Designing a nanobody against phage protein GP46

How can a binder cover exposed hydrophobic side chains when charged and polar groups surround them? This site on phage protein GP46 sets a valine and an isoleucine among the glutamates of a helix, beside a strand carrying glutamine, arginine and threonine.

Target sequence: MDVLIDPTTADYAGQRITTLANAVYLRLKTPLGSYWADPTLGSRLHELQREKDLTRVYTLARQYAEQALVPLIEDGRAQRITVTATRLQPGRCLLHVSVVDQGGVEQIFTHHVKVA

Starting nanobody: QLQLVESGGGLVQAGGSLRLSCTASGRQDTMGWFRQGPGKEREFVARIFVDFGGEYYADSVKGRFTISRDNAKNTLYLQMNSLKSEDTAVYYCAASKELPNGNERYWDSWGKGTRVTVSS

Predicted starting complex, target first:
């Protein structure tokens, strides 16, 4: 039943990425500019491994995640998105993402980000 | 709690321009404009994400209206050009703590509105 998703070669997984969970994952995990078919897909979250200002890094994580997910609002797959970034442990940030989908149902996702 | 105060409404001839302002008592993540014409439901006009822009417009106003914000003054603007009689409405400033779409149910705070009348 489950189909593995390959964010670098999305067409090869036997189904196109069509679920909200896969869309959120792809947009957060893919480095912005790295996907040849859509250079606007992805996030700057991977840049945070080099960010040395620990006070600022969680604010940036939230903002970079929000920027990556805004297209879901614009194309109608999301009605509202809420992102929080918290410290999981030194060098690790937890993003908590709430998305109200097309049907008005809240779906919640977590995403771990290496920081600093 | 969040106070939103609109200004700049008035009477204008078709083809003319107006600029609406909305002053907010505090910072929000998203701000926008809605309008309600006579006998109609309130409808989305435009929104902007405070931290990173991402201006978005209803199809009926694209190319004629421009949303913008002065972060230092906590003031939202709507520049309305090439006005038509169909633009006659009470215009409401709105804000959200999250990233909402254009459905008014996802907006947390509302101003009292400013009236715009476009005469032929």
């Amino acid at each position: 039943m489950d189909v593995l998703i390959d964010p670098t070669t999305a067409d090869y997984a036997g189904q196109r990425i069509t679920t909200l969970a896969n869309a959120v994952y792809l947009r957060l995990k893919t480095p912005l500019g790295s996907y040849w078919a859509d250079p606007t897909l992805g996030s700057r979250l991977h840049e945070l491994q080099r960010e040395k200002d620990l006070t600022r890094v969680y604010t940036l994580a939230r903002q970079y995640a929000e920027q990556a997910l805004v297209p879901l609002i614009e194309d109608g797959r999301a009605q509202r998105i809420t992102v929080t970034a918290t410290r999981l442990q030194p060098g690790r940030c937890l993003l908590h993402v709430s998305v109200v989908d097309q049907g008005g149902v809240e779906q919640i996702f977590t995403h771990h980000v290496k920081v600093a | 709690q969040l106070q939103l105060v609109e200004s700049g409404g008035g009477l204008v001839q078709a083809g003319g321009s107006l600029r609406l302002s909305c002053t907010a008592s505090g910072r929000q993540d998203t701000m926008g404009w809605f309008r309600q014409g006579p006998g109609k439901e309130r409808e989305f006009v435009a929104r902007i994400f405070v931290d990173f822009g991402g201006e978005y417009y209803a199809d009926s106003v694209k190319g004629r209206f421009t949303i913008s914000r002065d972060n230092a003054k906590n003031t939202l603007y709507l520049q309305m050009n090439s006005l038509k009689s169909e633009d006659t409405a009470v215009y409401y400033c709105a804000a959200s703590k999250e990233l909402p779409n254009g459905n008014e149910r996802y907006w947390d705070s509302w101003g009292k509105g400013t009236r715009v009348t476009v005469s032929s």

All structures here are computed, and every effect on binding is estimated from those models rather than measured. Numbering runs sequentially along each chain, without an antibody scheme. Each step makes substitutions in the binder and is compared with the baseline, the best design so far.

1. What follows from changing phenylalanine 49 to leucine and asparagine 101 to leucine? Phe49 rests on target Val70, while Asn101 lies against target Gln79, their backbones hydrogen bonded. Prediction: The pair is expected to be very damaging, and no reliable complex emerges. Losing the ring or the polar amide could be responsible, but their effects cannot be separated.

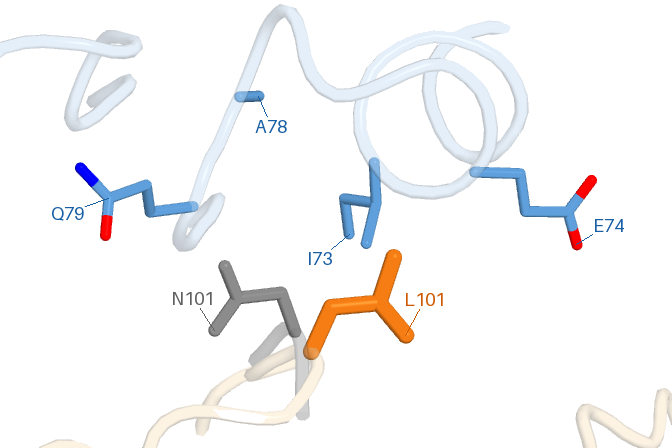
Asparagine 101 to leucine, overlaid on the earlier pose, with the old side chain gray, the new one orange and target Ile73, Glu74, Ala78 and Gln79 blue. The close-ups each come from a single predicted structure, whose polar contacts are dashed; a bond that most other predictions lack is treated as absent in the text.

2. Binder Pro100 only grazes target Ile73, Gln79 and Arg80. What does proline 100 to valine do? Prediction: This is computed to be advantageous and becomes the baseline. Valine settles against target Arg80, binder Phe49 reaches target Ile73, and binder Asn103 hydrogen bonds to target Gln79. Removing proline's ring may let the loop seat more closely.

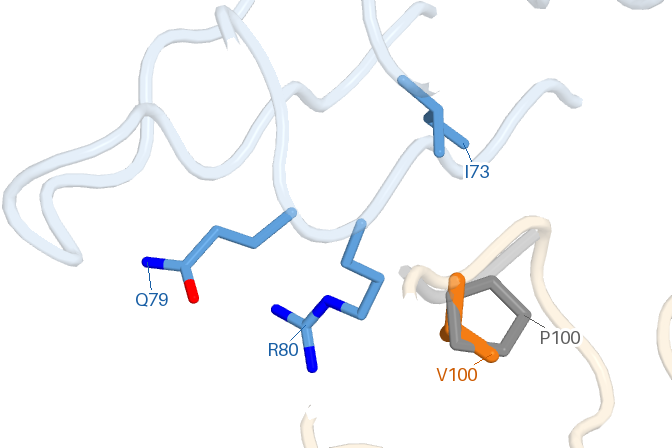
Proline 100 to valine, with target Ile73, Gln79 and Arg80.

3. Binder Tyr106 lies across target Gln79, Arg80 and Val100. How does tyrosine 106 to alanine fare? Prediction: The modelled effect is severely harmful, leaving the binder's placement uncertain. A methyl group probably cannot cover the surface that the ring spans.

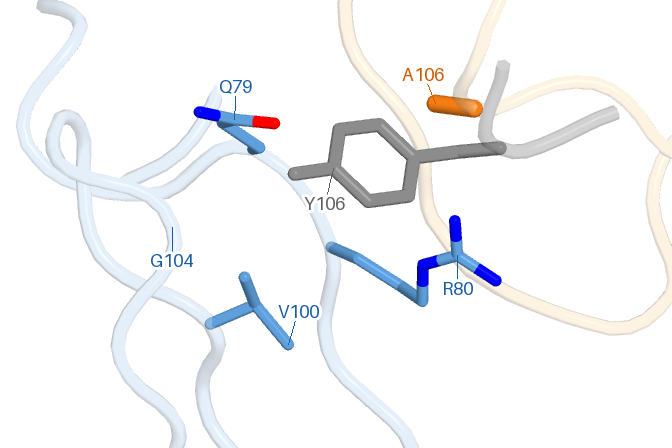
Tyrosine 106 to alanine, with target Gln79, Arg80, Val100 and Gly104.

4. What about asparagine 101 to proline with tyrosine 106 to leucine? Both original residues touch target Gln79, and Tyr106 also meets target Arg80 and Val100. Prediction: Together they are expected to be highly damaging, with no dependable binding geometry. Proline restricts the backbone and lacks an amide hydrogen, while leucine lacks a flat ring. Either could matter.

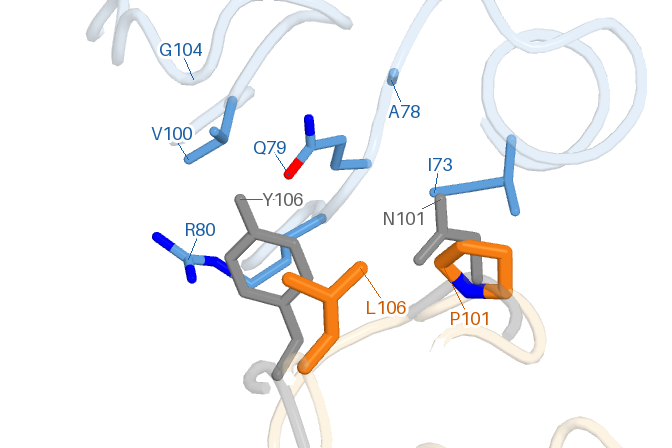
Asparagine 101 to proline and tyrosine 106 to leucine, with target Ile73, Gln79, Arg80 and Val100.

5. Binder Asp51 sits near target Glu66, another negative charge. What comes of aspartate 51 to tyrosine? Prediction: It is modelled as tolerated, and the baseline stands. Tyrosine merely brushes target Gln63, and removing the like charge brings no evident benefit.

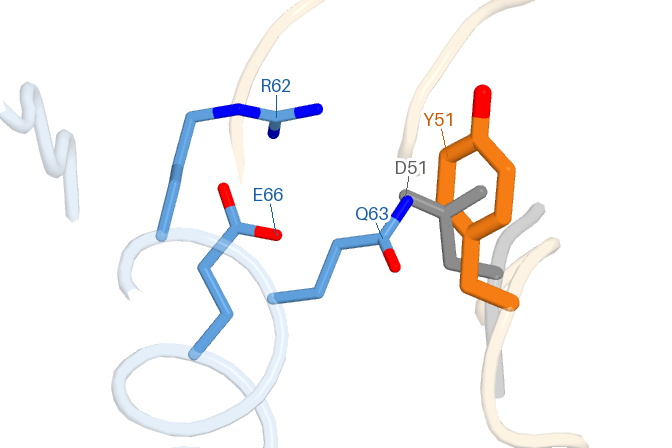
Aspartate 51 to tyrosine, with target Arg62, Gln63 and Glu66.

6. How do leucine 99 to tryptophan and tyrosine 106 to arginine fare together? Leu99 contacts target Glu66 and Ile81, bonding to the latter's backbone, and Tyr106 covers target Gln79, Arg80 and Val100. Prediction: The computed result is very harmful, without a trustworthy complex. Tryptophan may be too bulky, or arginine may repel target Arg80.

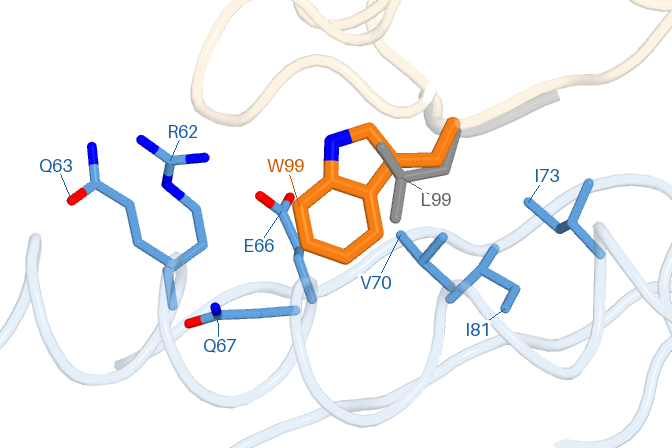
Leucine 99 to tryptophan, overlaid on the earlier pose, with target Glu66, Val70, Ile73 and Ile81.

7. Binder Asp29 lies near target Glu66, and binder Gly54 has no consistent partner. What follows from aspartate 29 to threonine with glycine 54 to lysine? Prediction: The pair is expected to be helpful, and both are carried forward. Thr29 skims target Arg62 and Glu66, while Lys54 forms a salt bridge with target Glu74. Less repulsion, added attraction or both may suit this acidic helix.

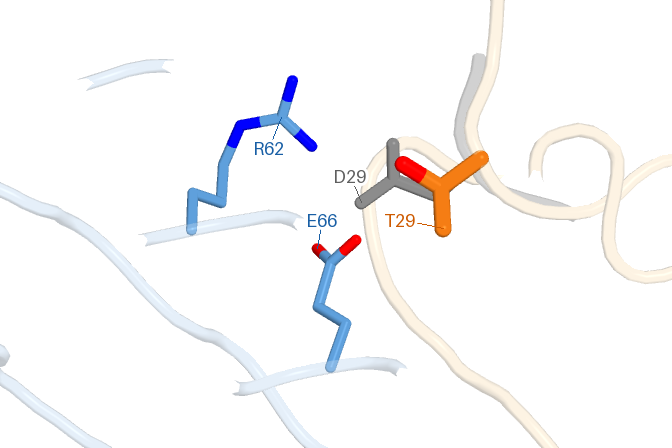
Aspartate 29 to threonine, with target Arg62 and Glu66.

8. Binder Leu99 now nestles among target Glu66, Val70, Ile73 and Ile81. What does leucine 99 to phenylalanine do? Prediction: The substitution is modelled as harmless but is not adopted. Phe99 keeps the backbone bond and its contacts with Glu66 and Val70, but leaves both isoleucines. Binder Tyr106 loses target Arg80, while a salt bridge from binder Arg47 to target Glu74 may compensate.

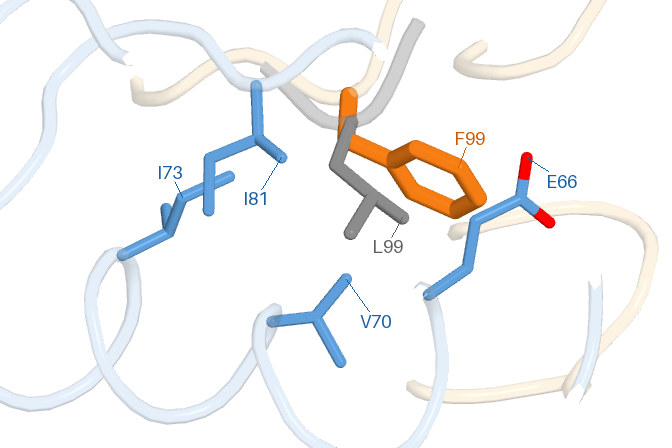
Leucine 99 to phenylalanine, with target Glu66, Val70, Ile73 and Ile81.

9. What happens with tyrosine 106 to glutamate, replacing the ring over target Gln79, Arg80 and Val100? Prediction: A damaging effect is expected. Glu106 still touches Gln79 and forms a salt bridge with Arg80, and binder Arg47 pairs with target Glu74. These charge pairs apparently cannot replace the ring's broad coverage.

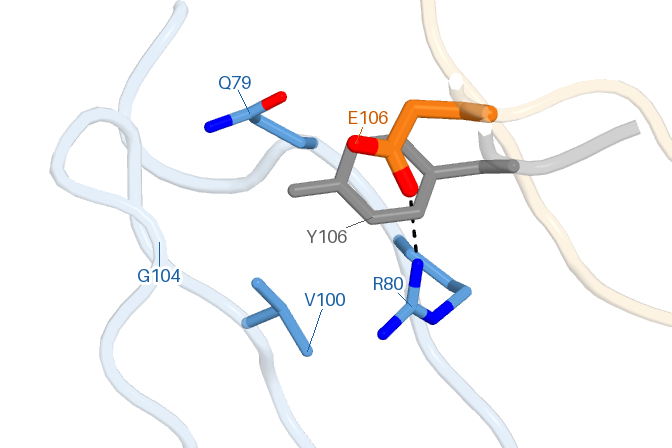
Tyrosine 106 to glutamate, with target Gln79, Arg80, Val100 and Gly104.

10. Binder Thr29 lightly touches target Arg62 and Glu66. How does threonine 29 to leucine compare? Prediction: It is computed to be tolerated, and threonine stays. Leucine hardly reaches Glu66, suggesting that there is little here for it to bury.

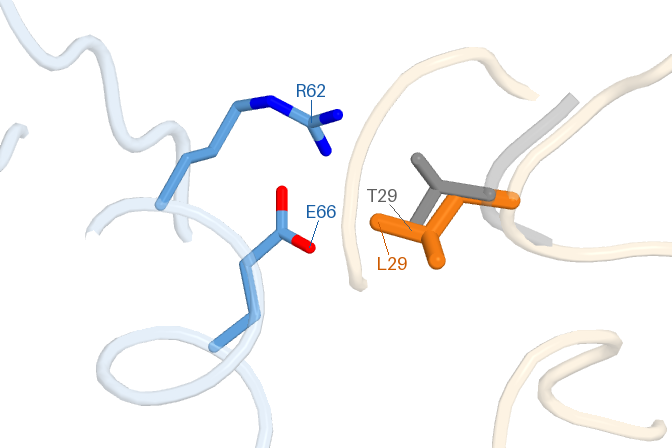
Threonine 29 to leucine, with target Arg62 and Glu66.

11. The binder's Val100 leans on target Arg80. What comes of valine 100 to isoleucine? Prediction: This is modelled as harmful. Isoleucine keeps that contact, and binder Glu98 gains polar bonds to target Arg80 and Thr82. However, binder Asn101 and Tyr106 lose their packing against target Gln79 and Val100, respectively, so the extra carbon may displace the loop.

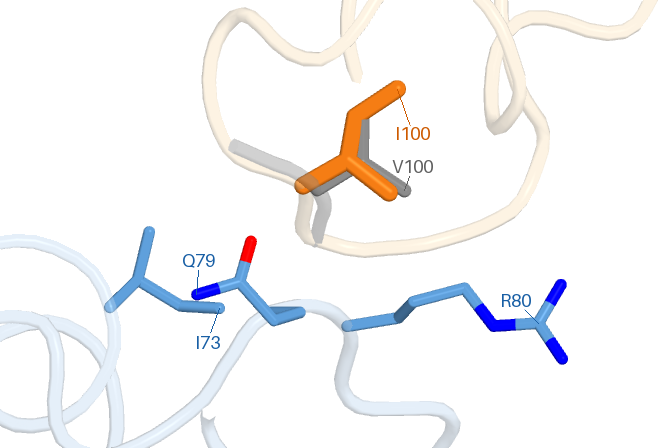
Valine 100 to isoleucine, with target Ile73, Gln79 and Arg80.

12. What about phenylalanine 52 to valine with leucine 99 to arginine? Phe52 covers target Glu66, Gln67 and Val70, and Leu99 spans the helix and target Ile81. Prediction: The combination is expected to be strongly damaging. Val52 retains only Gln67. Arg99 forms a salt bridge with Glu66 and keeps its backbone bond, but no longer packs against Ile81. Lost hydrophobic contact at either position may outweigh the polar gains.

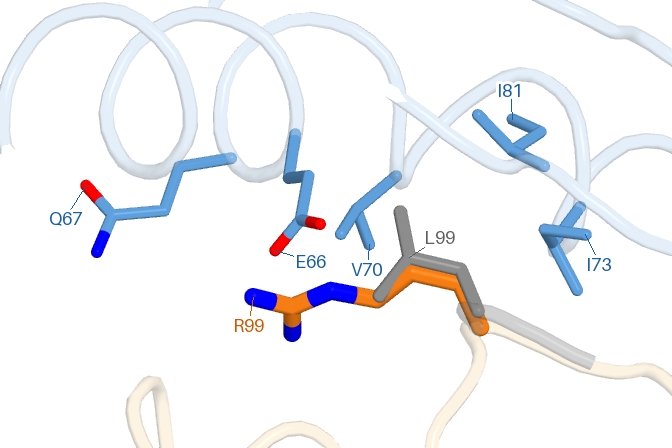
Leucine 99 to arginine, with target Glu66, Gln67, Val70, Ile73 and Ile81.

13. Binder Leu99 and Asn101 bond to the backbone of target Ile81 and Gln79, respectively. How do leucine 99 to isoleucine and asparagine 101 to glutamine fare? Prediction: Their computed effect is harmful. Ile99 keeps its bond but loses target Val70, while Gln101 abandons Gln79 for target Ile73. Side-chain shape probably matters, though neither substitution can be singled out.

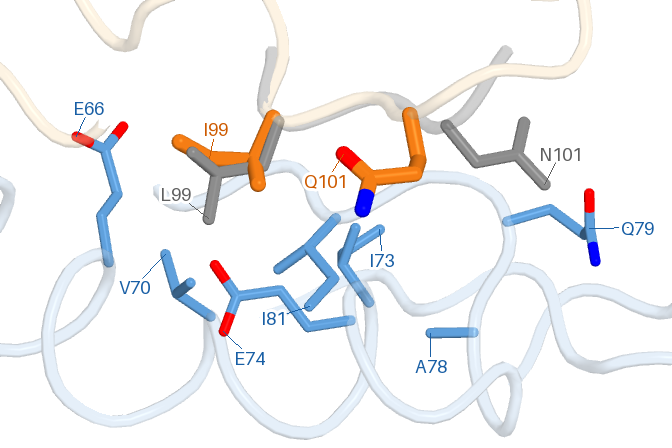
Leucine 99 to isoleucine and asparagine 101 to glutamine, with target Val70, Ile73, Gln79 and Ile81.

14. Binder Glu98 lies along target Arg80, Ile81 and Thr82. What does glutamate 98 to serine do? Prediction: Serine is expected to be advantageous and joins the baseline. It stays against Arg80 and Thr82 and adds a hydrogen bond to Thr82. A short hydroxyl side chain may fit this strand better than a long charged one.

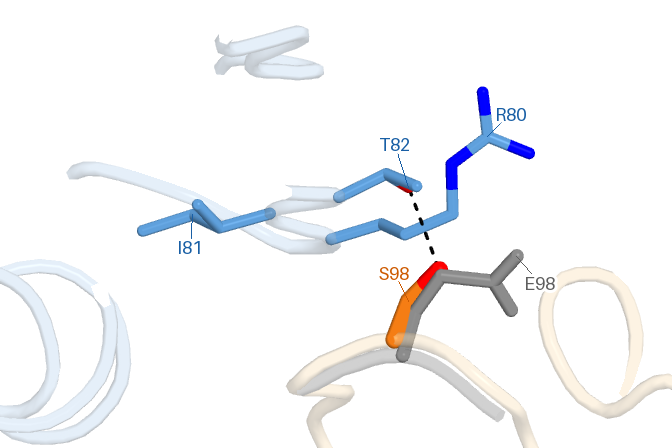
Glutamate 98 to serine, with target Arg80, Ile81 and Thr82.

15. Binder Asp51, still near target Glu66, now forms a salt bridge with target Arg62 and a hydrogen bond with target Gln63. What follows from aspartate 51 to threonine? Prediction: It is modelled as harmless, and aspartate stays. Threonine simply rests on Gln63, and binder Asn103 loses its bond to target Gln79. Relief from repulsion may offset the lost bonds.

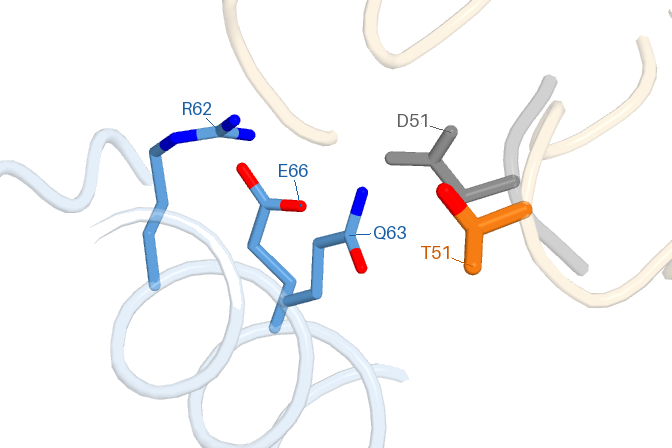
Aspartate 51 to threonine, with target Arg62, Gln63 and Glu66.

16. What happens with leucine 99 to aspartate, where leucine contacts target Glu66, Val70, Ile73 and Ile81? Prediction: The computed effect is severely damaging. The backbone bond survives, but packing on Ile81 disappears, and binder Phe49 and Phe52 each lose a helix contact. Burying a negative charge against Val70 and Ile73, close to Glu66, is probably costly.

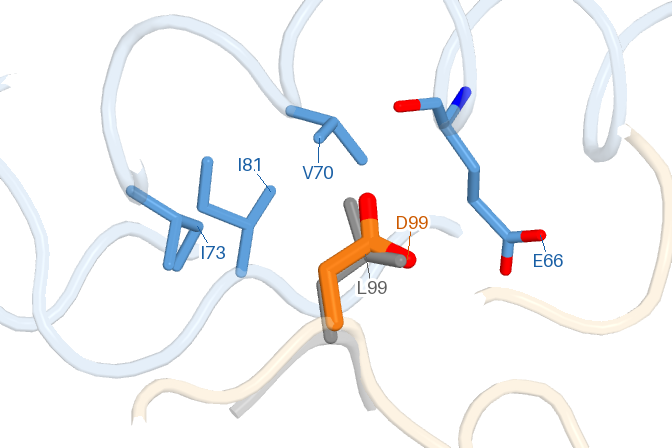
Leucine 99 to aspartate, with target Glu66, Val70, Ile73 and Ile81.

The best design combines aspartate 29 to threonine, glycine 54 to lysine, glutamate 98 to serine and proline 100 to valine. It is predicted to be far better than the start, with a confidently modelled interface in which binder Thr29 hydrogen bonds to target Glu66.

Final sequence: QLQLVESGGGLVQAGGSLRLSCTASGRQTTMGWFRQGPGKEREFVARIFVDFGKEYYADSVKGRFTISRDNAKNTLYLQMNSLKSEDTAVYYCAASKSLVNGNERYWDSWGKGTRVTVSS

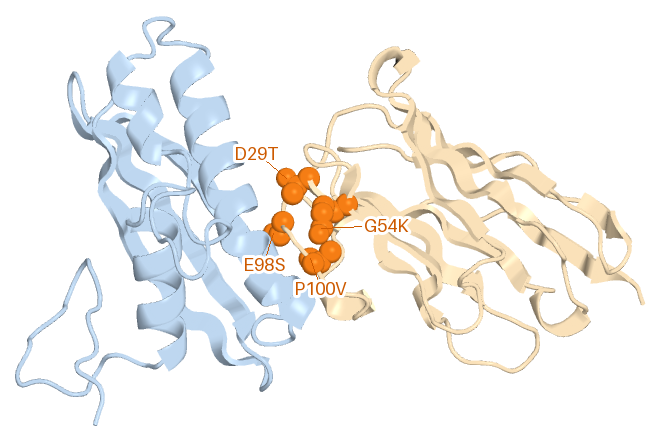
The final complex, with the target pale blue, the binder pale orange and side chains that differ from the start as orange spheres.

The predictions favor a hydrophobic centre, with binder Phe49, Phe52 and Leu99 gathered around target Val70 and Ile73. Position 99 also accepts phenylalanine. Along the target strand, they favor backbone hydrogen bonds from binder Leu99 and Asn101, a small hydroxyl side chain at 98, valine at 100 and tyrosine's broad ring at 106. At the binder's rim, a neutral residue at 29 together with lysine at 54 suits the acidic helix, while position 51 is permissive.

The models argue against aspartate at binder position 99, isoleucine at 100, and alanine or glutamate at 106. Every replacement of Asn101 also fares poorly, though always alongside another substitution. Against this site, they favor a new salt bridge only when the existing packing is preserved.